Side-chain swaps in a minibinder against an actinomycete integrase

The target is a site-specific integrase from Actinomycetes, possibly just one domain of it, and the binder is a 70-residue minibinder. All structures and binding outcomes here are computed predictions, and none comes from an assay.

Target sequence: MHVQAVKTGGIVSSVVLVGPDGEPVPPVTRFLRYVLDSGRSPNTALAYGYDLRLVFEFFAERGIDWREFRPSLALELLGWLRRRPVRGPAQRLGLSSVGSGGWLLAPASVARVLAAVWSFYDWAIVAELVTGENPMRRPRDVALAMVAERHRPFMGNASR

Starting binder: MTYDELFDALYSADDEDFDEILDELAEKLEADGVDASDFVDVVRAFREQGNDEMVKALLSAFQYYLESQQ

In silico complex, binder last:
């Protein structure tokens, strides 16, 4: 996957995440449009694009449907970002920053990626692409897993 | 301190105590053979950003993970 910026007069006017098939990744590309349309800087949209590229590469590698993200997957993503393989001179951290984000091995970079996940899912709920609460804020999933697999009497549906 | 006591302390700690308690958690994990250095570093990064919601989310997920490792 790669981030594509469209410039008009030297200013970024659009940011797209392009999948391995050469097509836009719809949820991410819509989110990046929202970021720009809400008055955020083009650099902010680019930063989200680079961060979410790594997240969606992780989803593709693990066969994860992005609509089913949960807090345990954030820990898996954290480990995946910190343990990415480095092979040969072309695969060193500095060289991989062009391809898949070698700069994301540092703790601050991993934190930025996880914060981007959080912002993306806040938007996805408002855009009605996912239902319920932001999966990064689902401590209730742990409690529901301990109570019953089906539902709970006073807290709504156990549909994870 | 037990893991339960350490996590409870982290959820309620002020800025002066948080780093010290997190260090104590990291030492206990290392003594138990769990490498949590990456997790600890990322928690500190969120705290430096003032993102308390992400700090609590990561602590809760890790506490659950530890309980599942019995």

The site is mostly helical, with Leu75, Leu78, Arg82 and the stretch from Pro107 to Trp118, plus a neighbouring loop around Arg137. The binder faces it with helices 3 and 4. Each step makes a swap in the parent sequence, meaning the best design so far. Swapped residues are always the binder's, and the partners they contact are the target's.

We begin with N51D, at a loop asparagine that has no steady target contact. The change is predicted to hurt binding. The variant cannot be placed on the target with confidence, so contacts offer no explanation, and Asn51 stays.

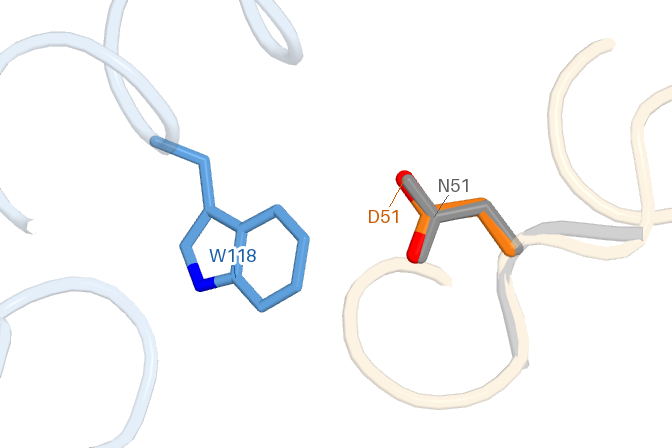
N51D overlaid on the parent's pose near Trp118, with the old side chain gray, the new one orange and target residues blue. Throughout, dashed lines are the polar contacts of just the one model drawn; the text goes by what most predictions agree on, which may be fewer bonds.

Next is A57P in helix 4, where the alanine only grazes Met136. Assuming the binder acquires it, the modelled complex is about as stable as before. Pro57 rests against Arg137 and the binder shifts, gaining some contacts and losing others, including Phe39 on Leu75. These may cancel out, and the parent is unchanged.

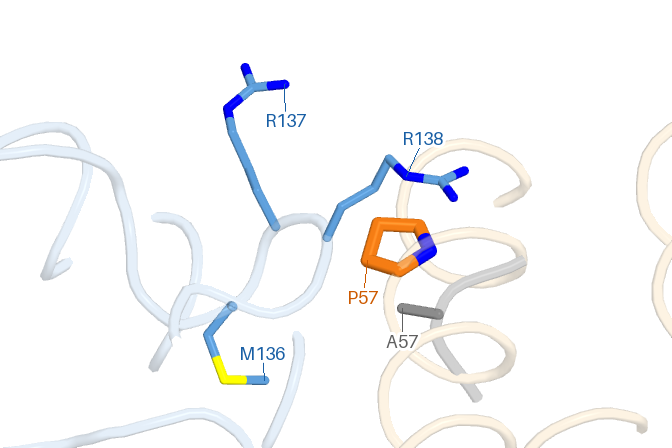
A57P beside the target's Met136, Arg137 and Arg138.

A61I replaces a helix 4 alanine that sits against Leu75. The predicted effect on binding is positive. Ile61 reaches Pro71 as well as Leu75, while Ala57 picks up Trp118 and Tyr64 picks up Pro139. Covering more nonpolar surface plausibly helps in this pose, and A61I joins the parent sequence.

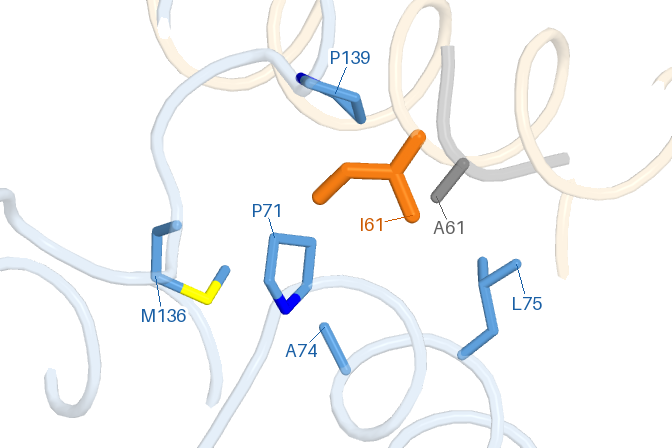
A61I with the target's Pro71, Ala74 and Leu75.

One position along, F62I removes a ring that also leans on Leu75. What it produces in the model is weaker binding. Ile62 hardly reaches Leu75 and the binder moves, suggesting that the shorter, branched side chain cannot span the gap. Phe62 is retained.

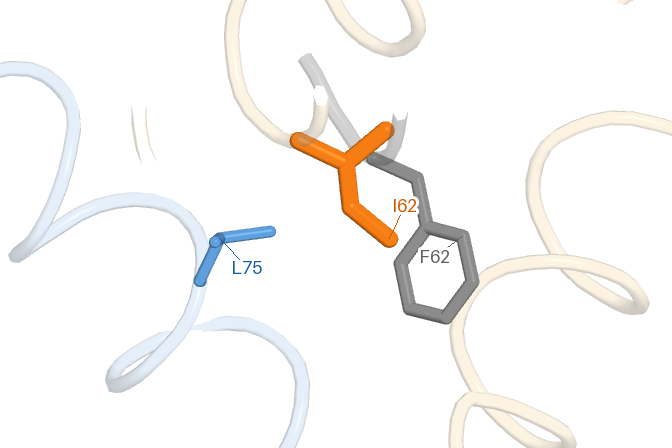
F62I next to the target's Leu75.

I61V shortens the isoleucine lying against Pro71 and Leu75. It is expected to lower affinity sharply, and no reliable binding pose emerges. Size alone cannot be the reason, since the smaller alanine docks well enough. Valine's poor fit to helices might contribute, but that is a guess, and Ile61 stays.

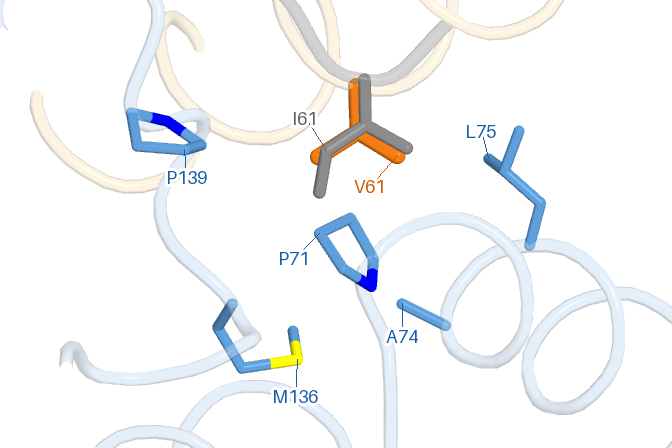
I61V with the target's Pro71, Ala74 and Leu75.

Over in helix 3, F46A removes a ring that contacts Ala111 and Leu114. With it, the prediction is that the binder may well bind far more avidly. Ala46 only brushes Ala111, but the binder reseats: Ala45 meets Ala108, Gln49 hydrogen-bonds to the Ala108 backbone, and Met54 reaches Met136. The ring was probably propping the helices away from a better fit, despite making contacts itself. F46A is carried forward.

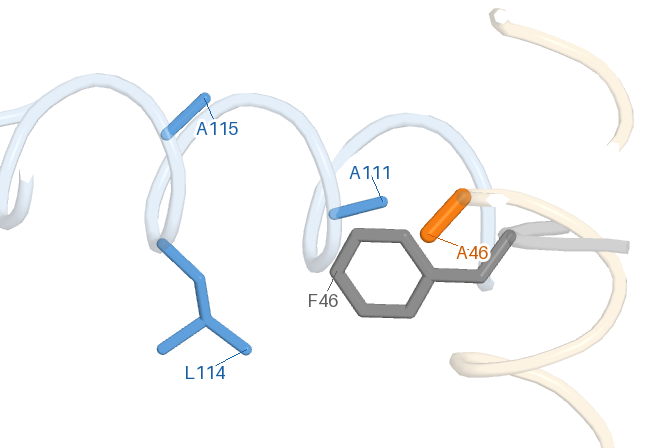
F46A facing the target's Ala111, Leu114 and Ala115.

I61A restores the original alanine where isoleucine now touches Pro71, Leu75 and Pro139. The change helps predicted binding. Ala61 contacts both Pro71 and Leu75, although Pro139 is lost and Tyr65 leaves Leu75. In the reseated pose, alanine apparently reaches far enough without the extra bulk, so the preferred size here seems to depend on position 46. The parent now has Ala61 again.

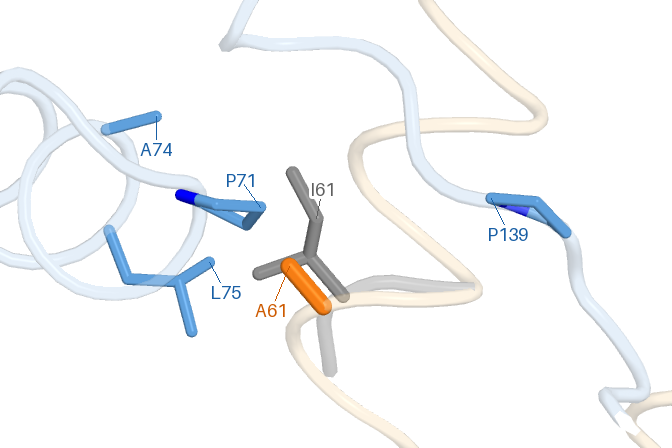
I61A with the target's Pro71, Leu75 and Pro139.

N51Q lengthens the loop asparagine, which by now just skims Ala115. Assuming the binder acquires it, the complex is predicted to be more stable. Gln51 lies against Ala115, and Ala57 gains Arg137 while Leu58 loses Leu114. The extra methylene likely supplies reach that neither asparagine nor aspartate has. N51Q goes into the parent.

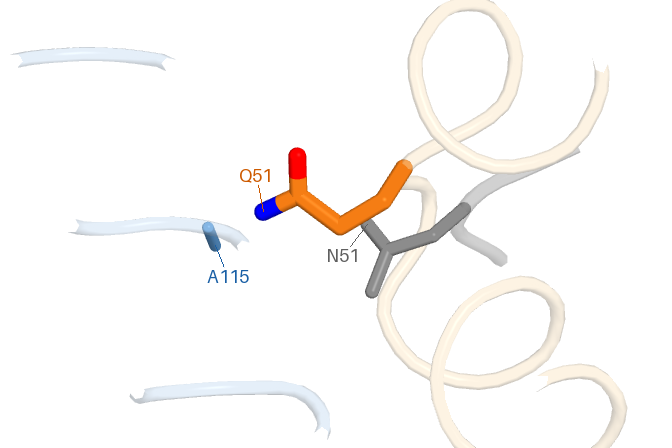
N51Q beside the target's Ala115.

D14Q alters a loop aspartate with no lasting target contact. The computed effect on binding is neutral. Gln14 finds no steady partner either, as suits a position outside the interface, and the swap is not adopted.

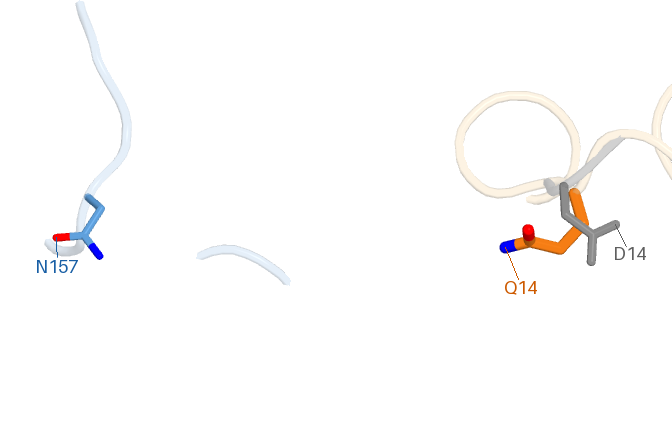
D14Q with the target's Asn157.

M54Q changes a helix 4 methionine nestled among Leu114, Ala115, Trp118 and Met136. What it produces is much weaker predicted binding. Gln54 hydrogen-bonds to the backbone of Leu114 and Ala115 but loses Met136. The pose shifts, breaking the Glu53 salt bridge to Arg137 and pulling Tyr64 off Arg138. An amide is probably a poor match for this greasy pocket, even with hydrogen bonds, so Met54 stays.

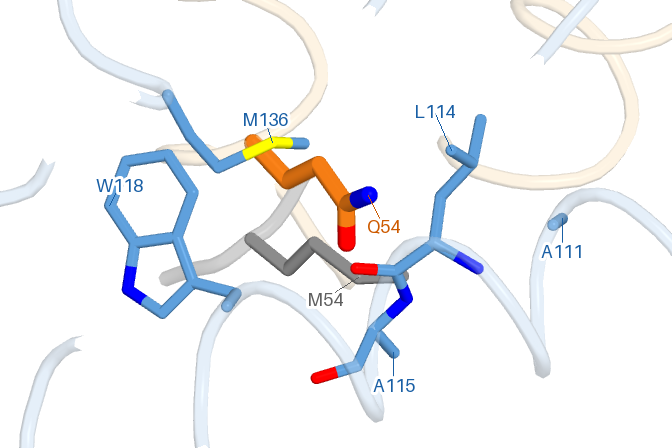
M54Q among the target's Leu114, Ala115, Trp118 and Met136.

A57L enlarges the alanine tucked against Trp118 and Arg137. It is expected to lower affinity greatly. Leu57 touches Trp118, Met136 and Pro139, but the binder is displaced: Glu53 loses Arg137, Met54 loses Met136 and Tyr64 loses Arg138. Leucine seems to act as a wedge, and it is dropped.

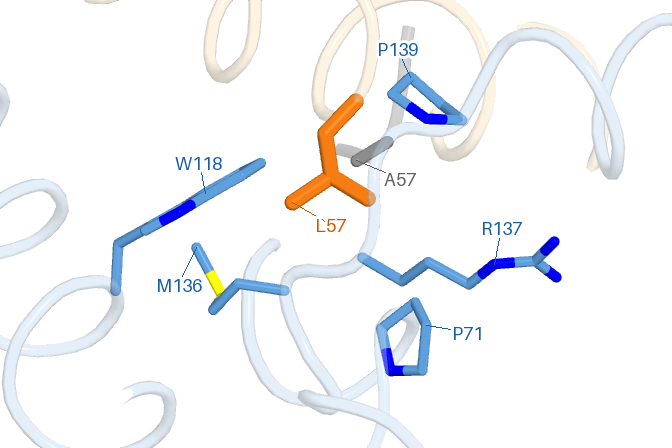
A57L with the target's Trp118, Met136, Arg137 and Pro139.

Y64E replaces a helix 4 tyrosine resting on Arg138. With it, the modelled binder may well bind just as before. Glu64 keeps that contact and adds a salt bridge, and Ser60 hydrogen-bonds to the same arginine. An exposed ion pair may be worth no more than the ring it replaces, and the parent keeps Tyr64.

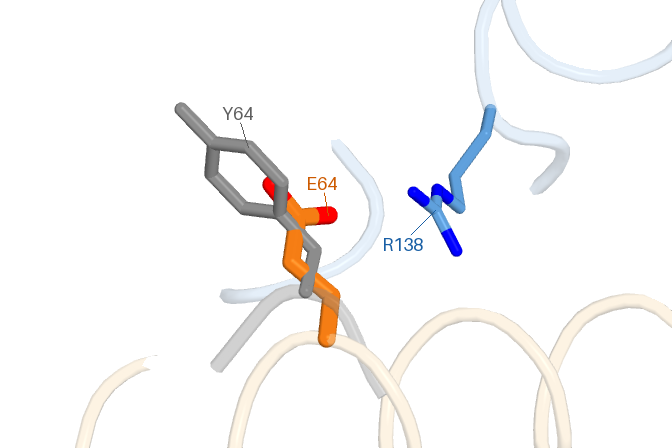
Y64E beside the target's Arg138.

Q49E puts a charge on the helix 3 glutamine that hydrogen-bonds to the Ala108 backbone. The change is predicted to hurt binding. Glu49 forms a salt bridge with Arg112 instead, and Gln51 comes off Ala115. Glutamate cannot donate a hydrogen bond to a backbone carbonyl as glutamine can, and the ion pair apparently does not compensate. Gln49 remains.

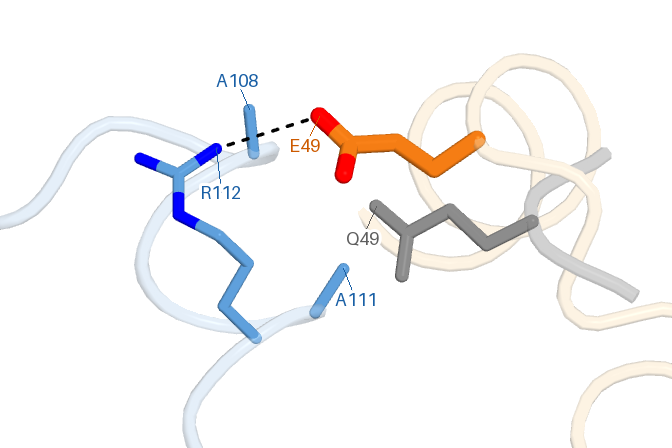
Q49E with the target's Ala108, Ala111 and Arg112.

A57Q tries a polar side chain in place of the alanine against Trp118 and Arg137. Assuming the binder acquires it, the computed complex is far less stable. Gln57 keeps both partners and adds Met136, so the contacts alone do not explain the drop. With leucine also faring badly and compact proline tolerated earlier, limited room is the likeliest reading. Ala57 stays.

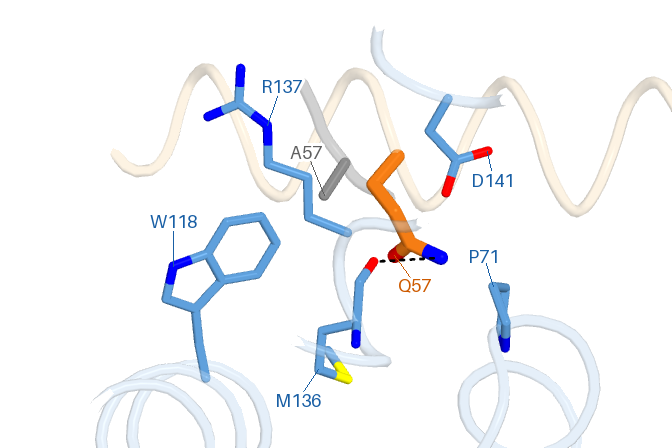
A57Q with the target's Trp118, Met136 and Arg137.

S60E replaces a helix 4 serine on the fringe of Arg138. The predicted effect on binding is neutral. Glu60 remains equally marginal and forms no salt bridge, though Leu58 gains Met136. An opposite charge merely nearby seems to add little, and the parent is unchanged.

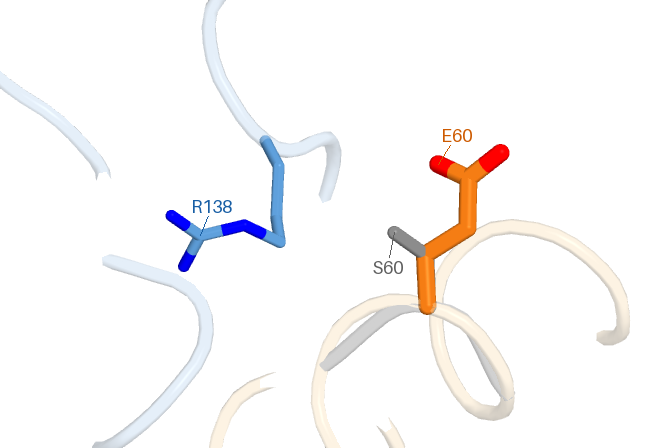
S60E near the target's Arg138, with the old binder overlaid on the new pose.

E53N removes the helix 4 glutamate that forms a salt bridge with Arg137. What it produces in the model is weaker binding. Asn53 settles against Trp118 instead, and as the binder shifts, Ala57 loses Arg137 and Phe62 loses Leu75. The ion pair probably helps hold helix 4 in position, and Glu53 is retained.

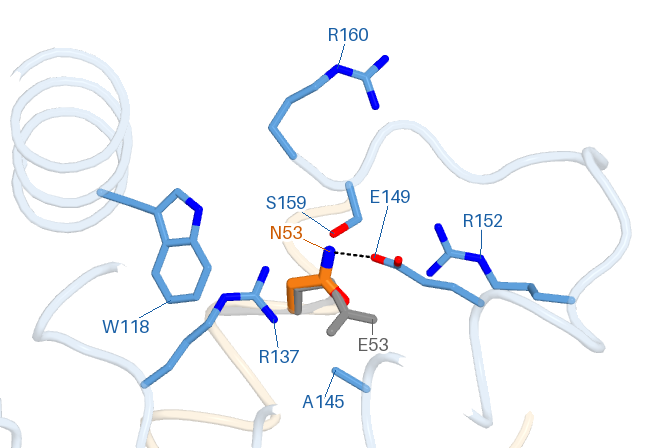
E53N with the target's Trp118 and Arg137, the old binder overlaid on the new pose.

A46R puts a long, charged side chain where alanine lightly touches Ala111. It is expected to lower affinity drastically, and the model finds no dependable way to dock the variant. Crowding would fit the earlier gain from removing phenylalanine, and positive charge near Arg112 may add to it. Ala46 stays.

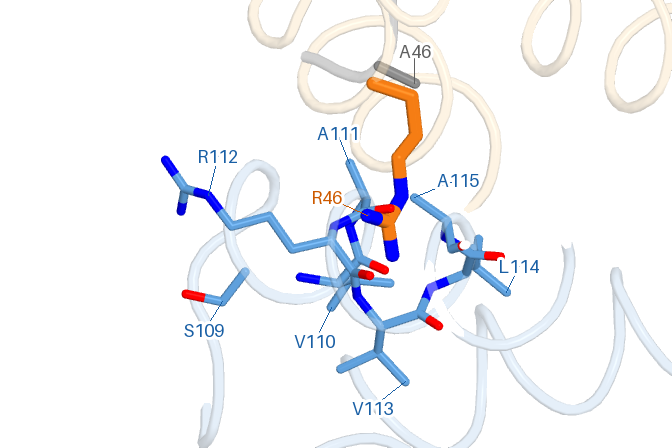
A46R overlaid on the parent's pose, alongside the target's Ala111, Arg112 and Leu114.

The best design overall is F46A + N51Q, with position 61 back at its original alanine. It has a confidently modelled interface and is predicted to bind far better than the start.

Final binder: MTYDELFDALYSADDEDFDEILDELAEKLEADGVDASDFVDVVRAAREQGQDEMVKALLSAFQYYLESQQ

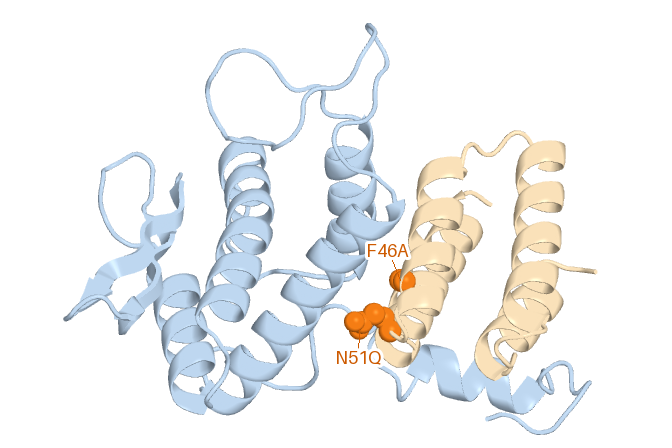
The final complex, with the target pale blue, the binder pale orange and the side chains that differ from the start as orange spheres.

So what does this target want? The predictions favor a close fit along helix 3, with alanine at binder position 46, a neutral Gln49 bonding to the Ala108 backbone, and Gln51 reaching Ala115 from the loop. The binder's Val42 sits among Leu78, Pro107, Val110 and Ala111, Asp38 pairs with Arg82 and Arg83, and Phe39 covers Leu75, though these positions are untested here.

Along helix 4, the predictions favor an acidic Glu53 for Arg137, nonpolar Met54 in the pocket by Leu114 and Trp118, a compact residue at 57, and the Phe62 ring on Leu75. Alanine suits 61 once position 46 is small. Positions 14, 60 and 64 tolerate the swaps tried without a predicted gain. The things to avoid, by these predictions, are bulk at 46 or 57, a polar amide at 54, valine at 61, and acids at 49 or 51.